# Fitting a nanobody to bacterial acyl carrier protein

This site on bacterial acyl carrier protein posed a mixed chemical problem. Methionine, valine and leucine formed an oily patch on a helix, with acidic and basic side chains close by. A binder had to cover that patch while accommodating charges that prefer to stay in water.

Target sequence: MSSVESVKIEVFSQISQQLENSSLIVTDDMPLIGGGSVLDSMKLVGLCLALEDKATEIGFDFDWTSDAAMSRSRSMFRTAGSLAAEFISQMESKI

Starting nanobody: DVQLVESGGGLVQPGGSLRLSCAASGFTLSNYILGWFRQAPGKEREFIGAIVVSKNMRFYAVSVKGRFTISRDNSKNTLYLQMNSLRPEDTAVYYCAAQERDYGPSYKLRYWGQGTLVTVSS

Folding the sequences together gives this model.
Amino acid sequence: MSSVESVKIEVFSQISQQLENSSLIVTDDMPLIGGGSVLDSMKLVGLCLALEDKATEIGFDFDWTSDAAMSRSRSMFRTAGSLAAEFISQMESKI
Amino acid sequence: DVQLVESGGGLVQPGGSLRLSCAASGFTLSNYILGWFRQAPGKEREFIGAIVVSKNMRFYAVSVKGRFTISRDNSKNTLYLQMNSLRPEDTAVYYCAAQERDYGPSYKLRYWGQGTLVTVSS
Repeated sequence: MSSVESVKIEVFSQISQQLENSSLIVTDDMPLIGGGSVLDSMKLVGLCLALEDKATEIGFDFDWTSDAAMSRSRSMFRTAGSLAAEFISQMESKI
Repeated sequence: DVQLVESGGGLVQPGGSLRLSCAASGFTLSNYILGWFRQAPGKEREFIGAIVVSKNMRFYAVSVKGRFTISRDNSKNTLYLQMNSLRPEDTAVYYCAAQERDYGPSYKLRYWGQGTLVTVSS
């Protein structure tokens, strides 16, 4: 039926794979940037590359590198929830 | 066996330039995200910049953008950091890092060099 929940779970799985602490639970409010972040910038790049691969498997191109996407980067990377929302928004607009 | 060896650090005057090298062995650069970090005394390790080899894309921290340039030489399996317009606050131990993009069963492996010291002082 709706694959949106399964896609969100997959985005959270990809975030979890960047974490060194396997017992850390990914939540909507988990910060991805800033002082409370569990990820450094190199891990964020790795995460976005993994999401590109996942998007390709689903059938769309996830955009995180264009000027438009970069101008949204603070909003998109604010939390795990906001990143998942951006991924799903792009999926819905491009499929 | 993956190894990263930094070199090229030293003492340089403010406003000067220095080029760091990171020799890599034990892996093919195309499957990795390659990066530079630095750690000043008493501070946490700070991201400087990265290159995604497969996309030929470079990313820089705001503090170094426009002054530092990452490049590579695939024939020598070497990553470079060109540092221009150096400032005293750039004083740190500089590390290169490699992170596998397509590592198998959900493990994220990051490899670190030993570091090379850069001192910017008048």

All structures and binding effects here are computed estimates that experiments would have to confirm. Numbering runs sequentially along each chain and follows no antibody scheme.

Initially, the nanobody's Ile33, Phe37, Phe47, Ala97 and Arg110 surrounded target Met42. Its Lys55, Arg101 and Arg110 formed salt bridges with target Glu52, Asp53 and Asp40, respectively. Each nanobody mutant was made from, and compared with, the best design so far, called the incumbent.

## The charged rim

The predicted verdict on Lys55→Arg + Ser106→Gly was an improved binder. In CDR2, Lys55 had rested against target Leu49 and paired with target Glu52; arginine kept only the salt bridge. Its broad guanidinium group may have suited the carboxylate better. Position 106 in CDR3 had no steady contact before or after, but glycine can alter how a loop bends, so neither mutation could take sole credit. Both were carried forward.

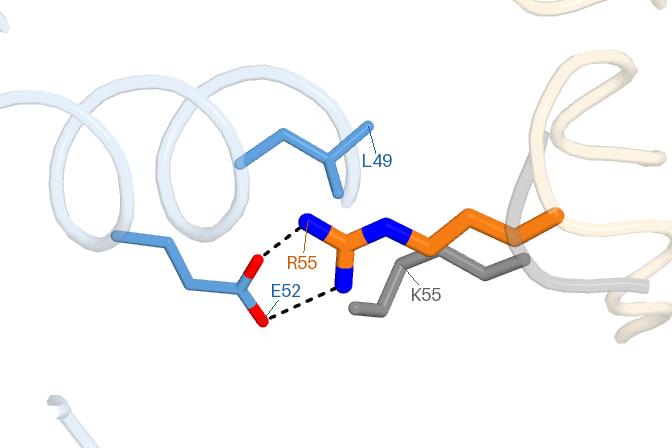
Lys55→Arg beside target Leu49 and Glu52, with the old side chain gray, the new one orange and target residues blue. Here and below, any dashes link polar atoms that lie close in one sampled model; the discussion ignores those that don't recur across predictions.

With Gly35→Pro + Arg101→Ser + Leu109→Ser + Arg110→Lys, predicted binding suffered badly, and no reliable complex emerged. Gly35 had grazed target Met42, Leu109 had lain against target Gln18, and both arginines had combined salt bridges with packing. Disturbed charge pairs or a backbone strained by proline were plausible causes, but the effects could not be separated. The incumbent stayed.

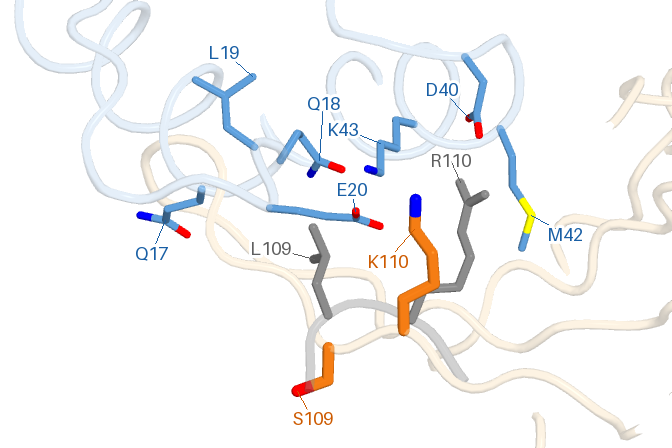
Arg110→Lys and Leu109→Ser, laid onto the earlier pose, near target Gln18, Asp40, Met42 and Lys43.

## CDR1 and the hydrophobic patch

Predicted affinity after Ile33→Asn was sharply reduced. Isoleucine had spanned target Met42, Val45 and Leu49, whereas the mutant could not be placed with confidence and was dropped. Asparagine is not much smaller, but its amide needs hydrogen bonds, which these nonpolar neighbors probably could not supply.

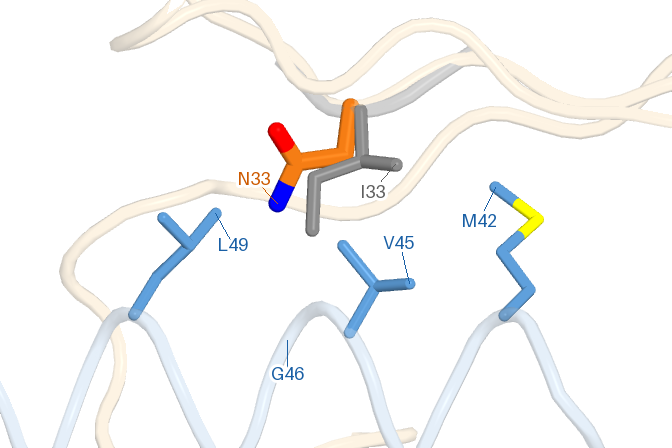
Ile33→Asn, superimposed on the earlier pose, with target Met42, Val45, Gly46 and Leu49.

## CDR3 and its polar neighbors

When Gln99→Asp was modeled, the complex was stabilized. Glutamine had hydrogen-bonded to target Gln18; aspartate instead lay against target Met42 and formed a salt bridge with target Lys43, a likely source of the gain. Elsewhere, binder Lys108 gained hydrogen bonds to target Gln17 and Lys43, binder Ala50 reached Met42, and binder Met57 left target Thr65. This mutant became the incumbent.

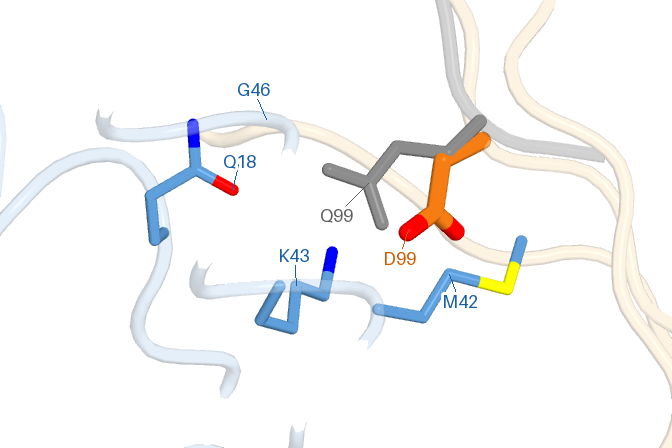
Gln99→Asp with target Gln18, Met42, Lys43 and Gly46.

As a result of Asp99→Pro, expected affinity fell steeply, and no dependable binding arrangement was found. Proline has no charge to offer target Lys43, and its ring may also have restricted the loop where it passed target Met42. Asp99 was retained.

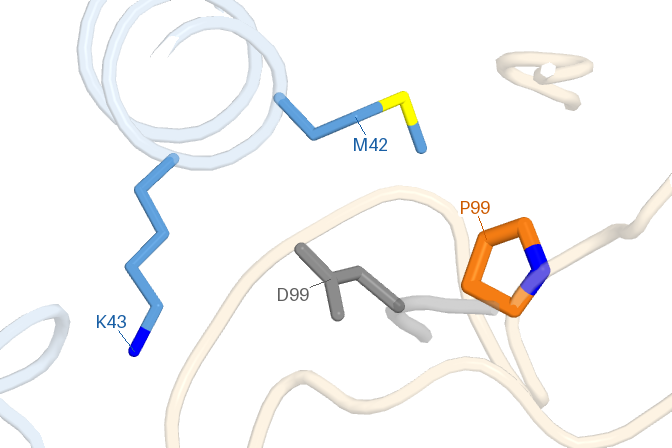
Asp99→Pro beside target Met42 and Lys43.

For Gly106→Leu + Lys108→Ile, the computed verdict was a severely impaired binder with no trustworthy placement. Gly106 had only brushed target Gln17, while Lys108 had made hydrogen bonds involving the backbone with target Gln17 and Lys43. Such bonds depend on loop shape, which either losing glycine or adding a β-branched residue might have upset. Neither mutation was kept.

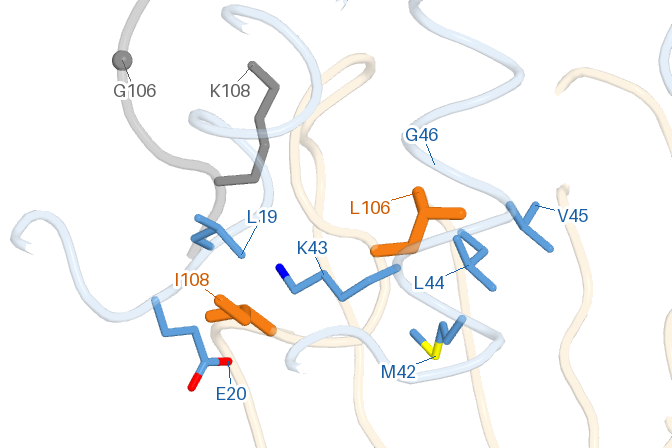
Lys108→Ile and Gly106→Leu, laid onto the earlier pose, near target Leu19, Glu20, Met42 and Lys43.

As for Tyr107→Thr, predicted binding was essentially unaffected. Tyrosine had leaned on target Ser16, Gln17 and Ser22, while the smaller threonine only skimmed target Gln17, Leu19 and Glu20. The ring's contacts apparently contributed little, a reminder that touching the target need not mean holding it. The incumbent kept Tyr107.

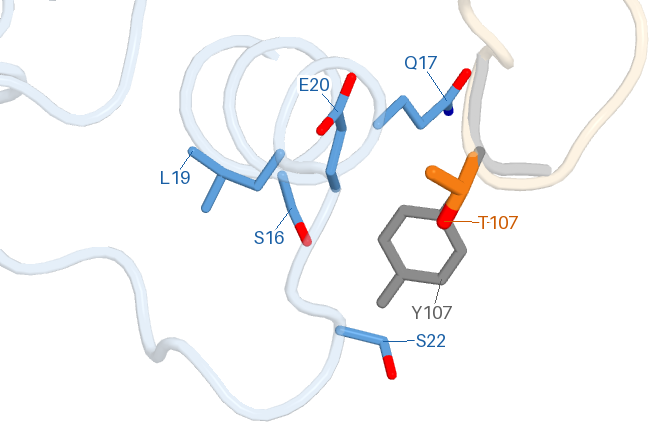
Tyr107→Thr with target Ser16, Gln17, Leu19, Glu20 and Ser22.

## The arginines around the patch

Computed affinity after Arg55→Phe + Arg110→Glu was greatly reduced, and the mutant had no convincing pose. Arg55 had paired with target Glu52, and Arg110 with target Asp40. Glutamate would have relieved the like-charge encounter between Arg110 and target Lys43, but created another with Asp40. Losing both salt bridges probably mattered, in unknown proportions. Both arginines stayed.

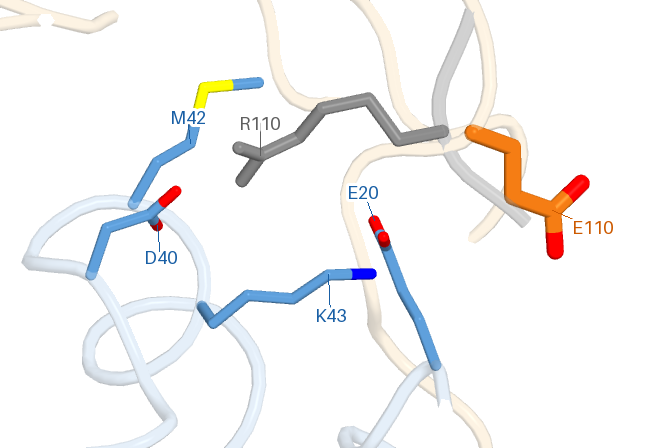
Arg110→Glu, overlaid on the earlier pose, with target Glu20, Asp40, Met42 and Lys43.

When Arg101→Ile + Tyr107→Phe was modeled, the complex was strongly destabilized and its geometry became uncertain. In the incumbent, Arg101 lay against target Leu49 without its original salt bridge, and Tyr107 touched the region around target Gln17. Because position 107 had tolerated threonine, losing the long, charged arginine was the likelier cause, though that was not tested alone. The mutant was discarded.

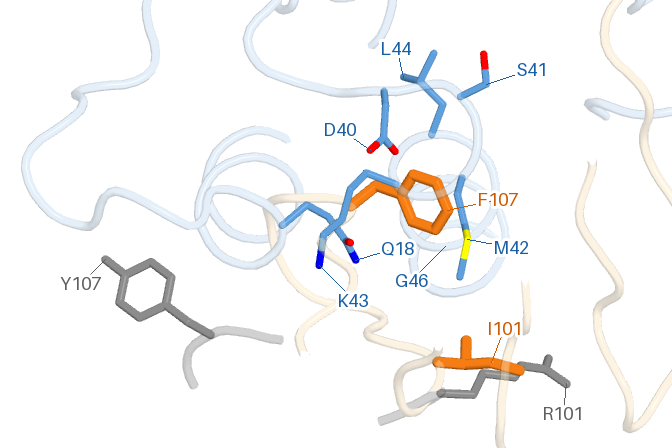
Tyr107→Phe and Arg101→Ile, laid onto the earlier pose, with target residues including Gln18, Asp40, Met42 and Lys43.

## The surface around target Val45

As a result of Ile33→Trp + Tyr107→Gln, predicted affinity dropped sharply, leaving no credible complex to inspect. Tryptophan is hydrophobic but may have been too bulky for the space isoleucine filled against target Met42, Val45 and Leu49. An effect of glutamine replacing the ring beside target Gln17 could not be excluded. The incumbent stood.

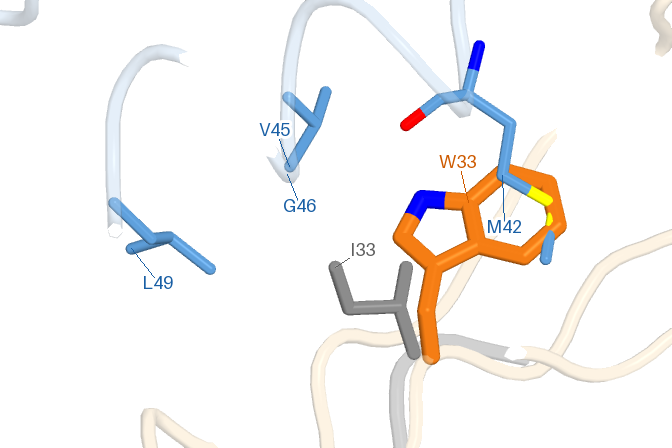
Ile33→Trp, superimposed on the earlier pose, among target Met42, Val45, Gly46 and Leu49.

The predicted verdict on Phe59→Trp was a roughly equivalent binder. This CDR2 phenylalanine had contacted target Val45 and Trp64. Tryptophan lay against target Ser41, Met42 and Val45 and hydrogen-bonded to Ser41. However, binder Ile33 lost touch with target Val45 and Leu49, and binder Lys108 lost its backbone hydrogen bond to target Lys43. Gains and losses seemed to cancel, and Phe59 remained.

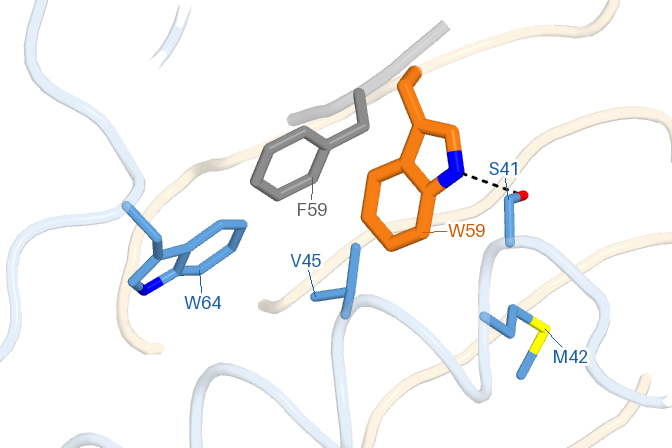
Phe59→Trp with target Ser41, Met42, Val45 and Trp64.

## The loops near target Met42 and Lys43

With Asp99→Asn, predicted binding suffered. Asparagine still touched target Met42, but the salt bridge to target Lys43 disappeared, as did the backbone hydrogen bond from binder Lys108 to that lysine. Since asparagine is nearly the same shape as aspartate, this comparison suggested that the charge itself mattered. Aspartate stayed.

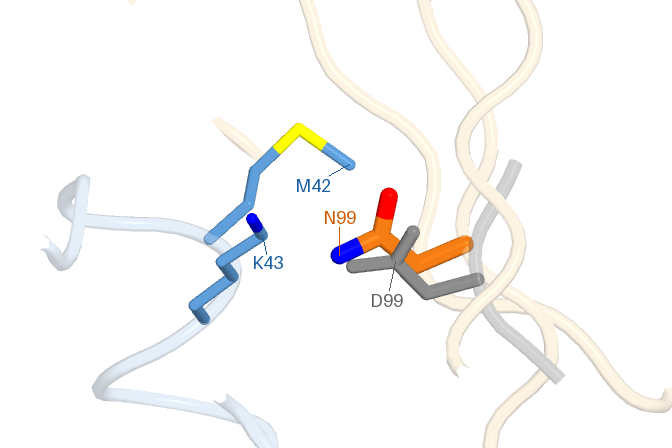
Asp99→Asn beside target Met42 and Lys43.

Expected affinity after Asp99→Tyr was much reduced, and the nanobody could not be reliably positioned. Tyrosine removed the negative partner of target Lys43 and probably crowded target Met42, which would explain a larger penalty than with asparagine. It was not adopted.

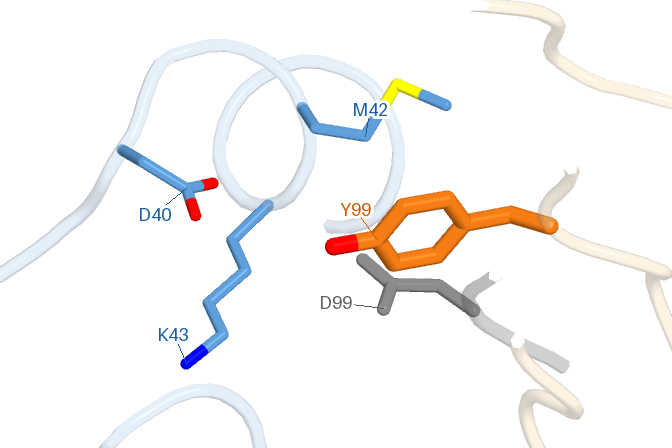
Asp99→Tyr with target Asp40, Met42 and Lys43.

When Leu34→Met was modeled, the complex was about as stable as before. Both side chains at this CDR1 position made only glancing contact with target Met42, so exchanging similar hydrophobic groups apparently changed little. The incumbent was not replaced.

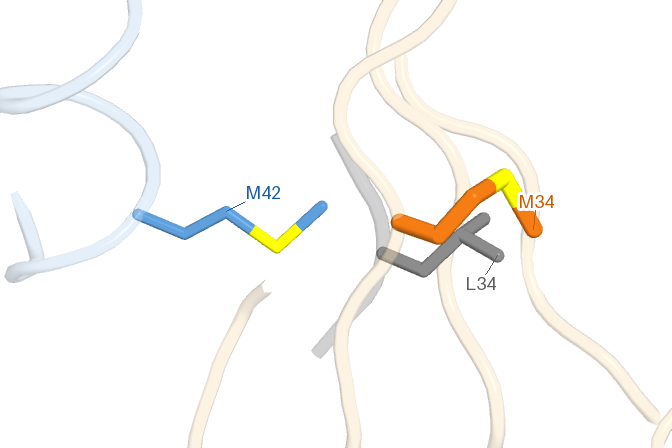
Leu34→Met near target Met42.

As a result of Asp99→Leu + Lys108→Tyr, computed affinity decreased greatly. Leucine touched target Met42 and Lys43 without a salt bridge, and tyrosine lay against target Gln18 without the hydrogen bonds Lys108 had made. Binder Ala50 and Tyr107 also lost contacts. Binder Met57 regained target Thr65 and binder Arg101 paired again with target Asp53, but these gains apparently could not replace the polar network around Lys43. The pair was rejected.

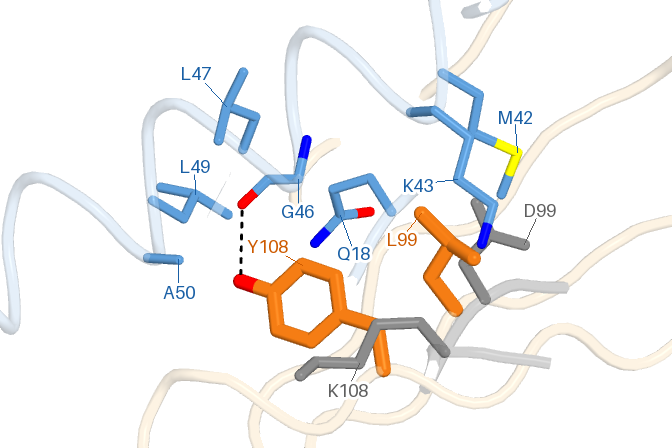
Lys108→Tyr and Asp99→Leu with target residues including Gln18, Met42, Lys43 and Leu49.

For Leu29→Ile + Leu34→Met + Pro105→Thr + Lys108→Tyr, the modeled verdict was an improved binder. With Asp99 present, Tyr108 kept the backbone hydrogen bonds to target Gln17 and Lys43, trading a further bond to Gln17 for packing against target Gln17 and Gln18. Binder Arg101 recovered its salt bridge to target Asp53, while binder Ala50 left target Met42 and binder Tyr107 left target Ser16.

Binder positions 29 and 105 had no steady contact before or after, and position 34 still only grazed Met42. Tyrosine offered the most visible explanation, but indirect effects of the others remained possible. Its acceptance here also pointed to the loss of Asp99 as the previous mutant's main problem. All four mutations entered the incumbent.

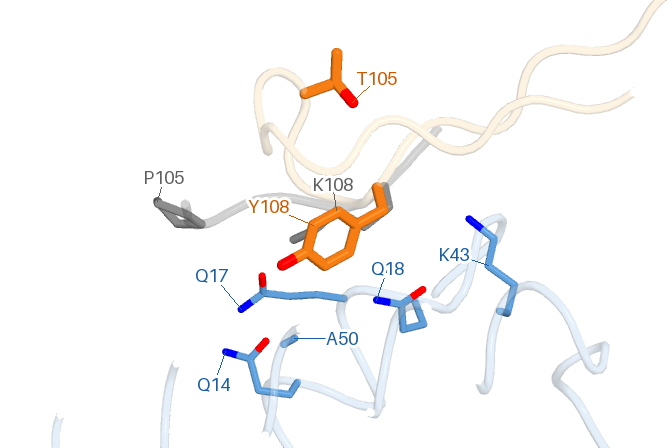
Lys108→Tyr and Pro105→Thr with target Gln14, Gln17, Gln18, Lys43 and Ala50.

On the reversion Asp99→Gln, predicted binding suffered. Glutamine touched target Lys43 but lost the salt bridge and the contact with target Met42, and binder Arg101 separated from target Asp53. The preference for a short acidic side chain thus appeared to hold in the remodeled loop, and Asp99 was kept.

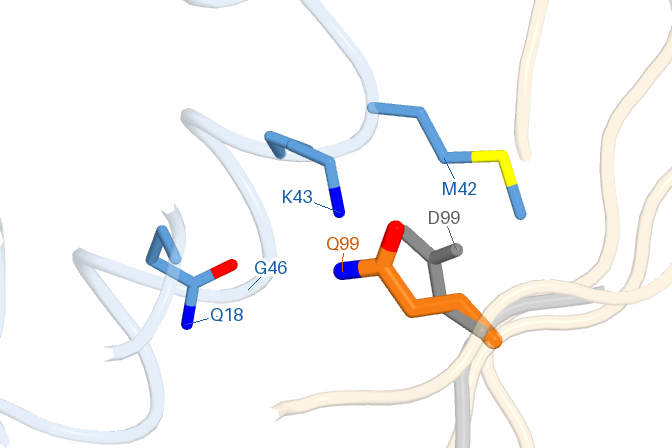
Asp99→Gln with target Gln18, Met42, Lys43 and Gly46.

## The whole interface

The best design carried Leu29→Ile + Leu34→Met + Lys55→Arg + Gln99→Asp + Pro105→Thr + Ser106→Gly + Lys108→Tyr. It was predicted to bind far better than the starting nanobody, through a confidently modeled interface.

Final sequence: DVQLVESGGGLVQPGGSLRLSCAASGFTISNYIMGWFRQAPGKEREFIGAIVVSRNMRFYAVSVKGRFTISRDNSKNTLYLQMNSLRPEDTAVYYCAADERDYGTGYYLRYWGQGTLVTVSS

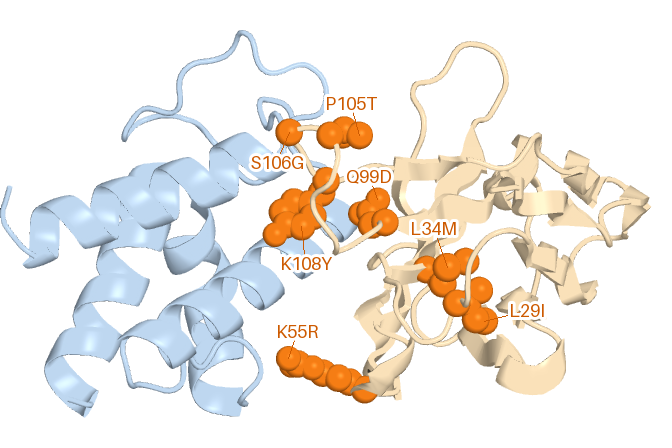
The final complex, with the target pale blue, the binder pale orange and side chains that differ from the start as orange spheres.

The predictions favored a hydrophobic center edged with matched charges. Binder Ile33 supplied a medium-sized aliphatic side chain across target Met42, Val45 and Leu49. Around it sat binder Phe59, where tryptophan was also tolerated, and the untested Phe37, Phe47, Val52 and Ala97. The clearest preference was for aspartate at binder position 99, opposite target Lys43. Binder Arg55, Arg101 and Arg110 met target Glu52, Asp53 and Asp40, although those positions were only mutated alongside others. Binder position 108 did best when it kept its backbone hydrogen bonds, with tyrosine adding packing on the target's glutamines.

The predictions disfavored every neutral replacement tried for Asp99, a polar or probably an oversized residue at binder position 33, and combinations that removed the rim arginines. New contacts offered no reliable advantage when they displaced existing packing or charge pairs.